# Replacements at the interface between a minibinder and an NlpC/P60 domain

The target was an NlpC/P60 domain-containing protein from Alphaproteobacteria: MTLHDRIAAEALALVGAPFRLHGRSERTGLDCVGLGALALLRAGVPVHRLPAYRLRGTAPDHAVAALREAGLLPAAEPRPGDILLVRSGPMQLHLMIETSRGLVHAHAGLGRAVLMPPPSPWPLLGRWRCAPREEGS

The starting design was a 75-residue minibinder: MKYYELSEKSMKKIVKAMIELYGDKMSKEQMTHFLSHYAYEYILEKGEENGKEVDKKEIKKQVKRIIEIYKKLIK

Folding the sequences together gives this model.
């Protein structure tokens, strides 16, 4: 199982977790940053400052910097385990996780992490991927 | 008020902006889901910025009103 497959599996396992703005716990709630950080952490990715970041309706540069500090690199072709930065509306950014079954994200209105069919209609601002490790797949 | 409360005018502006940005790209059902996410997080963030308390029932009420406005506009 590749690192990318592990990230996607951890994201899928978080479907149903409650939503909470600034939430970082599966039990008490996650927002999109919390969901992304927890999936990465459980897959064995050192996430550094990512759990401390607050995704705001600011320019994407701040969100991009947080993803790069977590060791993610830009990617083009979709793969399981990718973190997608999207514009979910005016002055609002969002993170989602690519999986083979669809896109996982923390849905505030439904109050939980959900699995959404691709493609996302939200404009994609960037796709981010962990570098592969030297371990076998 | 202790909670952040959107005016009807602000709710209409949100709905019109979302239709303009995504109306051609989403079904009615998809837009309802995406608008509910956007509006809920918008109210949470605005409440935080303005020092307002979180009342989930009140936020859900406002989101329902926003969805009603959307449905009325697309008729």
């Amino acid at each position: 199982m590749t690192l990318h497959d592990r990230i996607a599996a951890e994201a899928l396992a978080l479907v149903g977790a409650p939503f909470r703005l600034h939430g970082r716990s599966e039990r008490t709630g996650l927002d999109c940053v919390g969901l992304g950080a927890l999936a990465l952490l459980r897959a064995g990715v050192p996430v550094h400052r990512l759990p401390a970041y607050r995704l705001r309706g600011t320019a994407p540069d701040h969100a991009v910097a947080a993803l790069r500090e977590a060791g993610l690199l830009p990617a083009a072709e979709p793969r399981p385990g990718d973190i997608l930065l999207v514009r979910s509306g005016p002055m609002q950014l969002h993170l989602m996780i690519e999986t083979s079954r669809g896109l996982v994200h923390a849905h505030a209105g439904l109050g939980r992490a959900v699995l959404m069919p691709p493609p996302s209609p939200w404009p994609l601002l960037g796709r981010w991927r962990c570098a592969p490790r030297e371990e076998g797949s | 008020m202790k909670y952040y409360e959107l005016s009807e005018k602000s709710m209409k502006k949100i709905v019109k902006a979302m239709i303009e940005l995504y109306g051609d790209k989403m079904s009615k059902e998809q837009m309802t889901h995406f608008l509910s996410h956007y509006a809920y997080e918008y109210i949470l963030e605005k409440g935080e910025e303005n020092g307002k308390e979180v009342d989930k029932k009140e936020i859900k009420k406002q989101v329902k009103r926003i969805i009603e406005i959307y449905k009325k506009l697309i008729k």

The site combined strands bearing target H94, H105, H107 and M116 with loops around P90, A108 and W122. Target F19 and L21 offered a further nonpolar patch, with H22, R54 and R56 at a polar edge. The binder laid helix 2 across this surface, while helix 1 met the target's R87–P90 stretch.

All the complexes described here were modeled, and every binding outcome is a prediction drawn from them rather than a measurement. Each variant was compared with its parent, the best design up to that point.

## 1. L21Y

The L21Y replacement in helix 1 was computed to be strongly unfavorable. The binder's leucine had rested against target P90, and tyrosine reached R87 and G89 as well, while binder Y22 lost its contact with target S88. The larger ring may have disturbed its neighbor, but the contacts hardly explained so large a penalty.

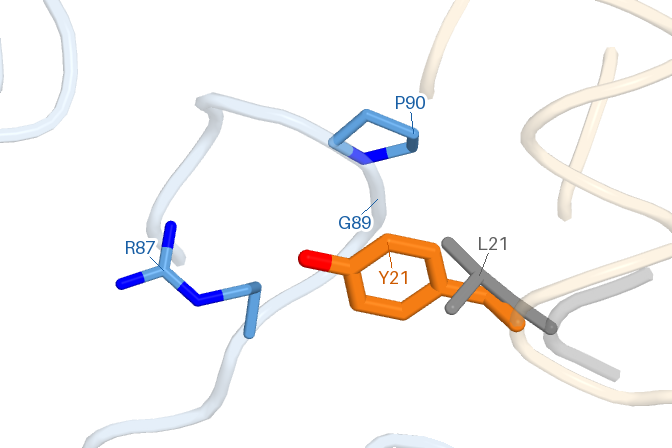
Binder L21Y beside target R87, G89 and P90, with the old side chain gray, the new one orange and target residues blue. In every panel, a dashed line is a polar contact in that particular model; the text follows the consensus of the predictions, so the two can differ.

## 2. L44R

With L44R in helix 2, the design was far less likely to bind, by the model. Leucine had covered target F19 and L21, whereas the arginine variant could not be placed reliably. A charged group was probably a poor match for that nonpolar patch.

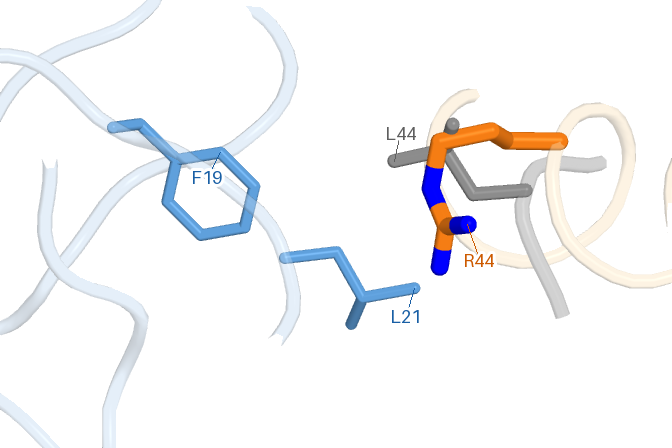
Binder L44R with target F19 and L21.

## 3. L21I, Y22V and L44V

Together, L21I, Y22V and L44V were computed to be highly unfavorable. Binder Y22 had hydrogen-bonded to the backbone of target R87 and G89, but valine only grazed the P121–P123 loop. Binder V44 held target L21 and let go of F19, while binder I21 added target G89 and P123. The shorter valines plausibly cost more than isoleucine recovered, though their effects were not separated.

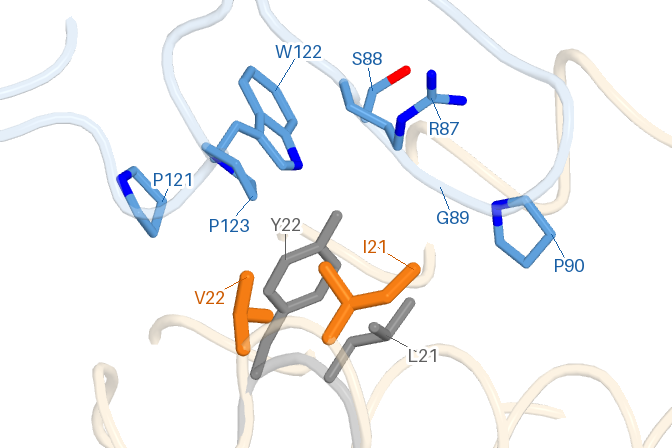
Binder Y22V and L21I near target R87–P90 and P121–P123.

## 4. F34R, L44M and E48H

Combining F34R, L44M and E48H made binding much less likely in the model. In the parent, F34 lay against target M116, P121 and W122, L44 covered the nonpolar patch, and E48 paired with target H22 and R54. The variant had no dependable binding geometry, so the loss could not be traced to any one replacement.

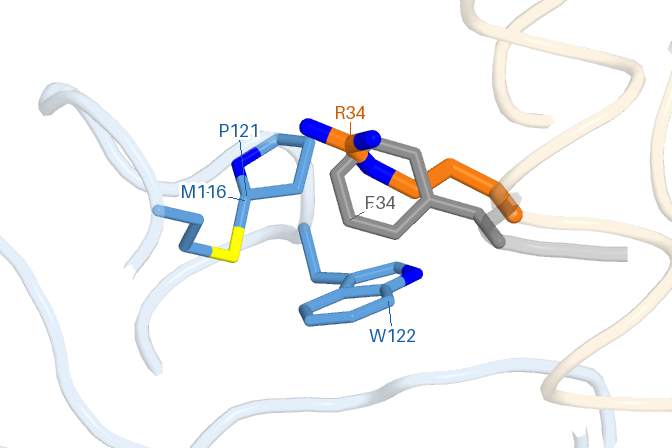
Binder F34R with target M116, P121 and W122.

## 5. M18E

M18E in helix 1 was computed to be very unfavorable. Methionine had only brushed target S88, G89 and P90, yet with glutamate the binder's placement became uncertain. Those slight contacts did not explain the result, although a charge here might have upset the binder's own packing.

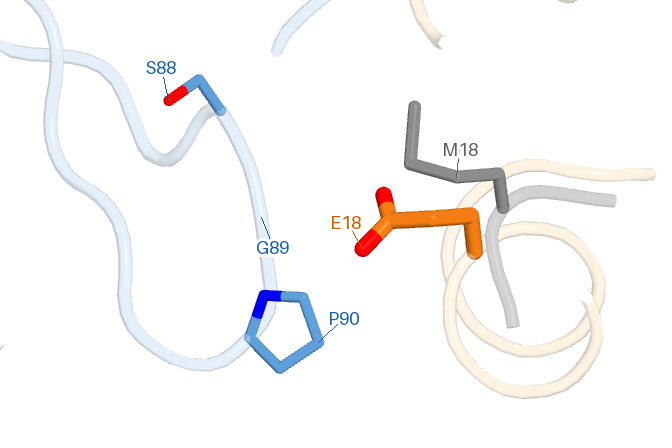
Binder M18E near target S88, G89 and P90.

## 6. H33Y

H33Y in helix 2 made the design more likely to bind, by the model, and this variant became the parent. Histidine had offered only a backbone hydrogen bond to target H107. Tyrosine kept it, added a hydrogen bond to H105, and settled against H105, H107, L110 and M116. An aromatic ring with a polar tip seemed well suited to this mixture of histidines and nonpolar side chains.

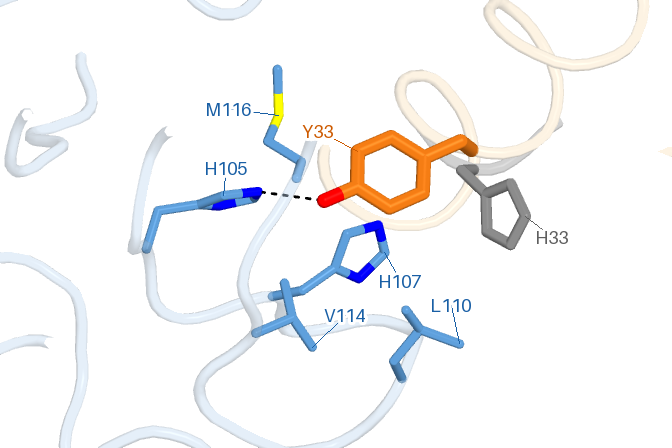
Binder H33Y among target H105, H107, L110, V114 and M116.

## 7. Y33Q

Changing that tyrosine to glutamine, Y33Q, was computed to be unfavorable. Only the backbone bond to target H107 survived. The loss of both the packing and the H105 hydrogen bond supported the idea that the tyrosine side chain was doing useful work.

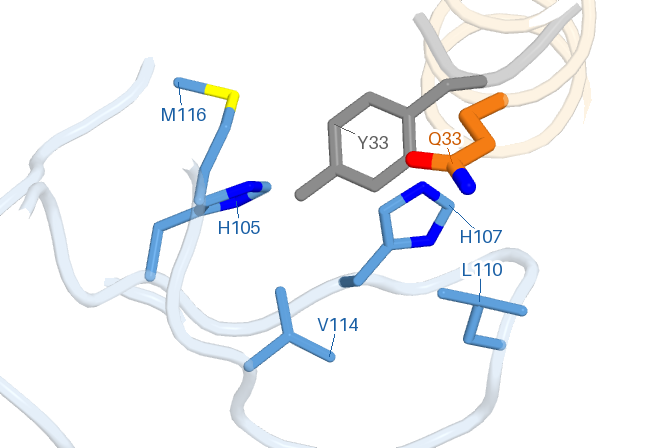
Binder Y33Q with target H105, H107, L110 and M116.

## 8. L21M, F34S and E41L

The combination of L21M, F34S and E41L was computed to be favorable, and all three joined Y33 in the new parent. Binder M21 reached target R87, G89 and P90, as tyrosine had there, perhaps fitting more easily because it was flexible. Binder S34 traded phenylalanine's broad packing for a hydrogen bond and contact with target W122, and L41 lay against target Q92 where glutamate had touched F19.

Nearby, binder Y33 exchanged target L110 for W122, and binder M18 and Q30 gained target P90 and P121, respectively. Binder Y22 lost its hold on target W122 and its hydrogen bond to G89. No single replacement could be credited with the gain.

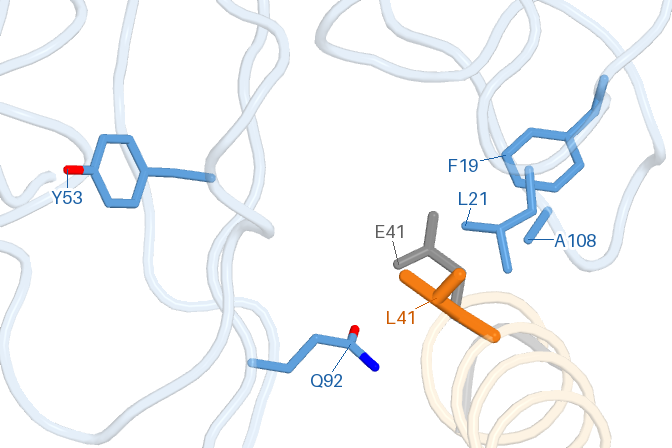
Binder E41L with target F19, L21, Y53, Q92 and A108.

## 9. Y33W, Y40H and E49N

A variant carrying Y33W, Y40H and E49N was less likely to bind, by the model. Tryptophan extended the packing to target P121 but lost the H105 hydrogen bond. Binder N49 swapped a salt bridge with target R56 for a hydrogen bond to R54, and binder H40 added one to the backbone of target A108. The new interactions apparently did not repay the lost ones.

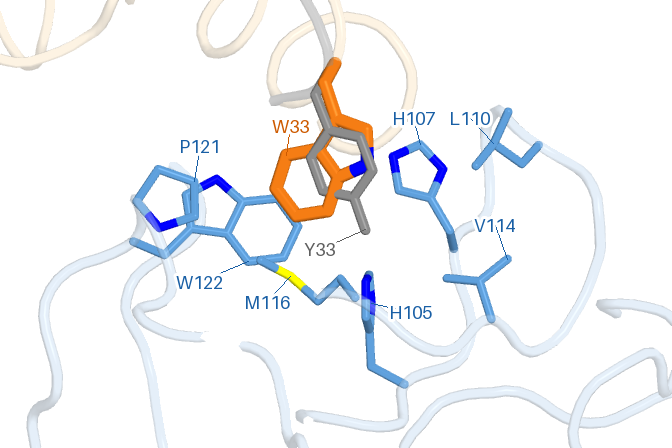
Binder Y33W among target H105, H107, M116, P121 and W122.

## 10. M26Q, E45R and E49D

M26Q, E45R and E49D together were computed to be about neutral, and the parent was kept. Binder Q26, in a loop, stayed on target P121 and bonded to its backbone, while D49 preserved the salt bridge with target R56. Binder R45 gained a hydrogen bond to the backbone of target L55 but brought positive charge close to R56. Gains and costs may have canceled.

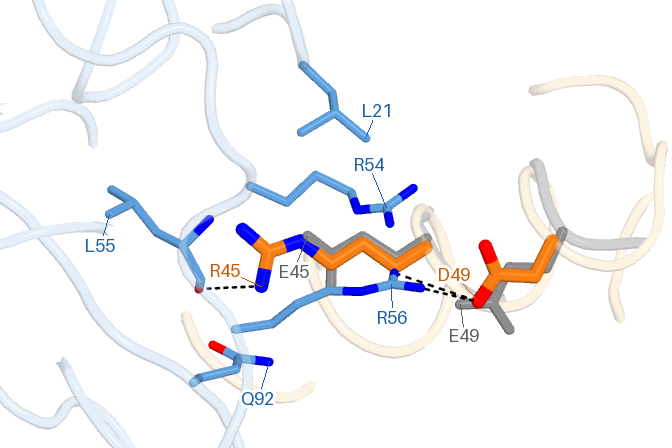
Binder E45R and E49D near target R54, L55 and R56.

## 11. Y40F

Y40F left predicted binding essentially unchanged and was not carried forward. Either ring lay over target A108 and G109, suggesting that the hydroxyl was dispensable. A new hydrogen bond from binder K56 to the backbone of target F19 brought no evident benefit.

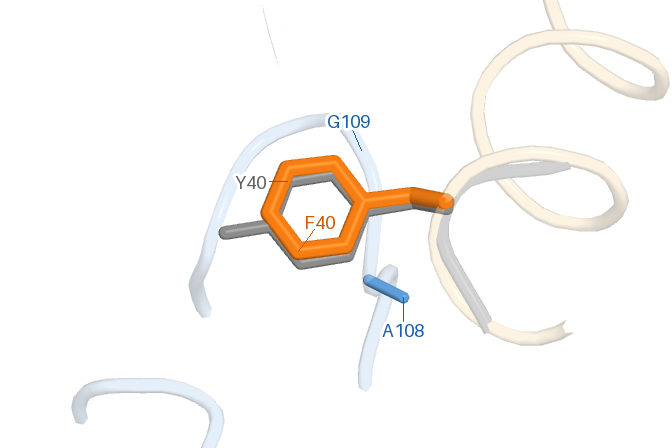
Binder Y40F with target A108 and G109.

## 12. Y33F, H37F and K60Q

By the model, Y33F, H37F and K60Q made binding less likely. Binder F33 lay against target M116, P121 and W122 but lacked the hydrogen bonds to H105 and H107. Binder F37 packed more widely than histidine but gave up the bond to the backbone of target A108. Position 60 only skimmed target G109 either way, so the missing hydrogen bonds were the likelier cause.

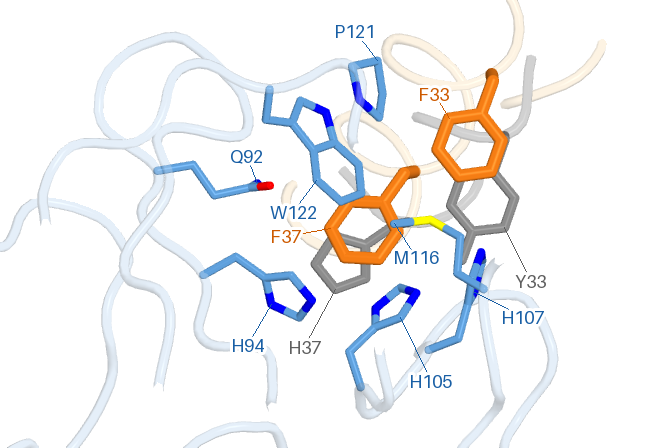
Binder H37F and Y33F among target H94, H105, H107, M116 and W122.

## 13. S34M

S34M was computed to make little difference, so serine stayed. Methionine lost the hydrogen bond to target W122 but packed against both W122 and P121, and binder Y22 regained its bond to target G89. The serine hydrogen bond therefore appeared replaceable.

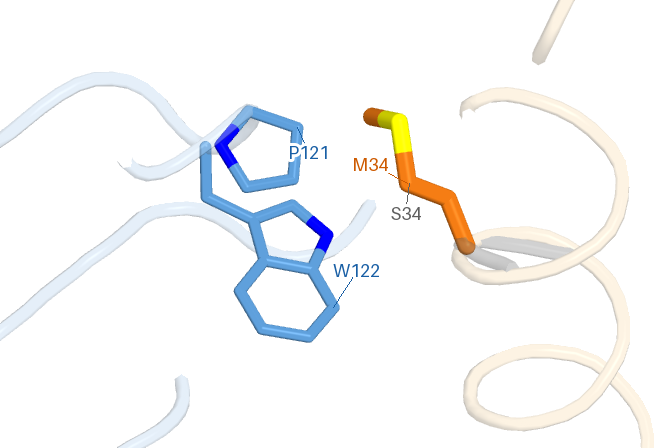
Binder S34M beside target P121 and W122.

## 14. A17F, S34F and Y38Q

The set A17F, S34F and Y38Q was computed to be strongly unfavorable. Binder F17 reached target P90, and F34 recovered its original contacts. Binder Y38, however, had covered target G89, P90 and Q92 and bonded to the P90 backbone, whereas glutamine held only Q92. Losing that tyrosine was a plausible cause, though it was never tested alone.

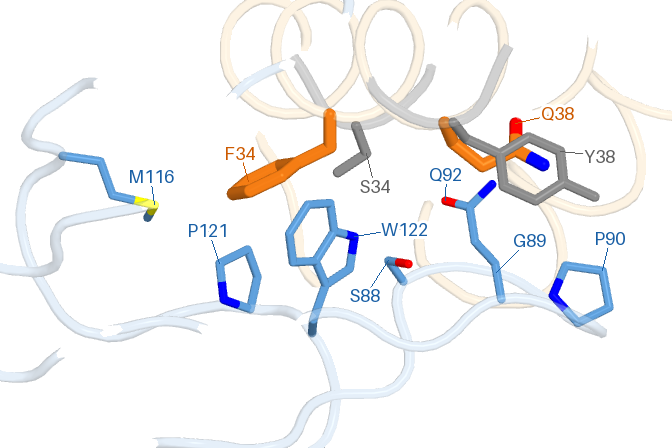
Binder Y38Q and S34F with target G89, P90, Q92, M116, P121 and W122.

## 15. Y22T, H37V and E45K

With Y22T, H37V and E45K, the modeled design was less likely to bind. Threonine made no lasting contact where tyrosine had bonded to the backbone of target R87, and valine lost target H94 and the A108 hydrogen bond. Position 45 shifted from target R56 to target L21, and the salt bridge from binder E49 to R56 disappeared. Any of these losses could have outweighed the new hydrogen bonds from binder S36 to target H107 and G109.

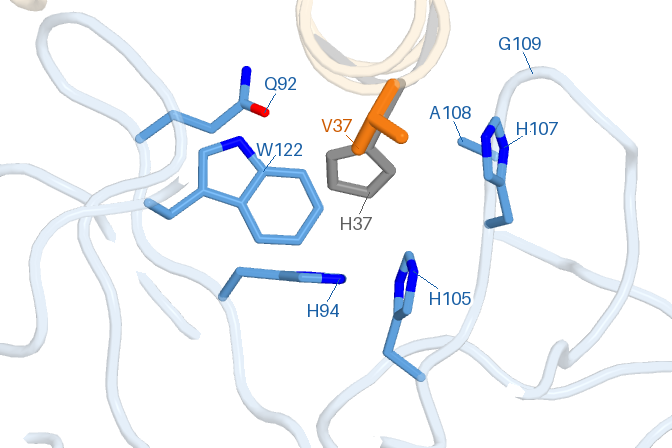
Binder H37V near target H94, H107, A108 and W122.

## 16. V54D

The loop replacement V54D was computed to be roughly neutral and was not retained. Neither side chain engaged the target consistently, which probably explained the indifference.

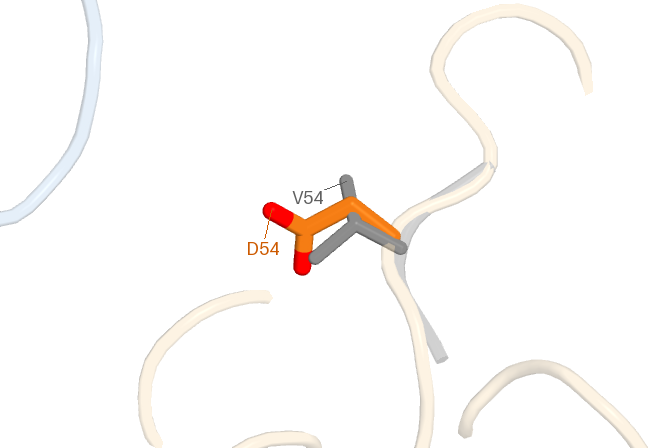
Binder V54D, with no target residue near enough to be drawn.

## 17. E45T

The E45T variant was about as likely to bind as its parent, by the model, and was set aside. Glutamate had leaned on target R56, while threonine only grazed it and target L21. Binder L41 meanwhile picked up target F19 and A108. Close contact from position 45 seemed unnecessary.

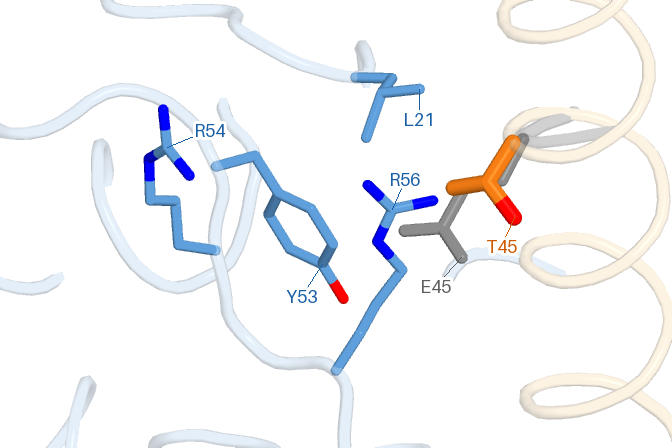
Binder E45T near target L21, Y53, R54 and R56.

## 18. S36Y

Predicted binding held about level with S36Y, and the parent stood. Serine had scarcely reached target H107, G109 and L110, whereas tyrosine lay against them all. The contacts did not explain why the added packing brought no gain.

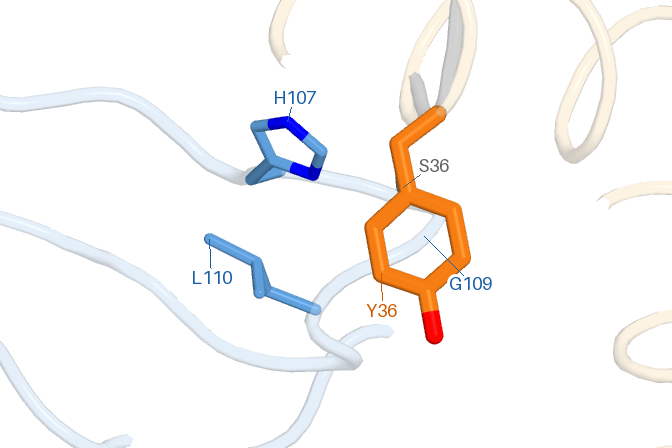
Binder S36Y beside target H107, G109 and L110.

## The resulting design and what the target favors

The best design was variant 8, which differed from the start by L21M, H33Y, F34S and E41L: MKYYELSEKSMKKIVKAMIEMYGDKMSKEQMTYSLSHYAYLYILEKGEENGKEVDKKEIKKQVKRIIEIYKKLIK

By the model, it was far more likely to bind than the starting design, and its interface was predicted with confidence.

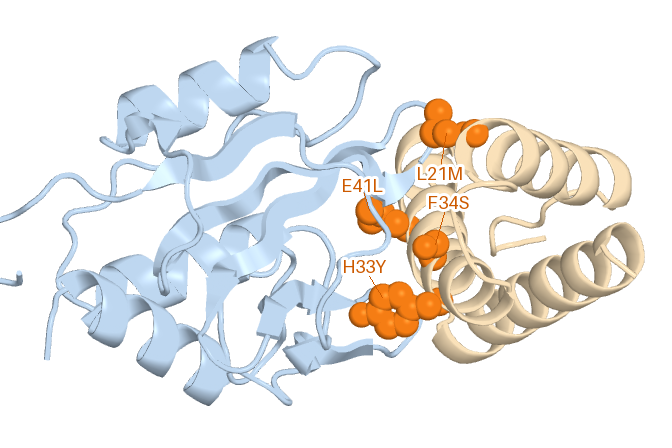
The final complex, with the target pale blue, the binder pale orange and the side chains changed by L21M, H33Y, F34S and E41L as orange spheres.

The predictions favored a helix 2 whose rings both packed and hydrogen-bonded. The clearest case was binder Y33 against target H105, H107 and M116. Binder H37 near target H94 and A108, Y38 on target P90, and helix 1's Y22 at the target R87 backbone seemed to follow the same rule, though they were replaced only in combinations. Around them, the predictions favored nonpolar side chains: methionine at 18, leucine at 44, and M21 and L41, which arrived together with S34. Acidic residues at binder 48 and 49 complemented target R54 and R56, although neither was tested alone.

There was latitude for serine or methionine at 34, serine or tyrosine at 36, tyrosine or phenylalanine at 40, and some change at 45 and 54. The predictions argued against glutamate at 18, arginine at 44, tyrosine at 21, and giving up the hydrogen bonds of the central rings, even in exchange for wider packing.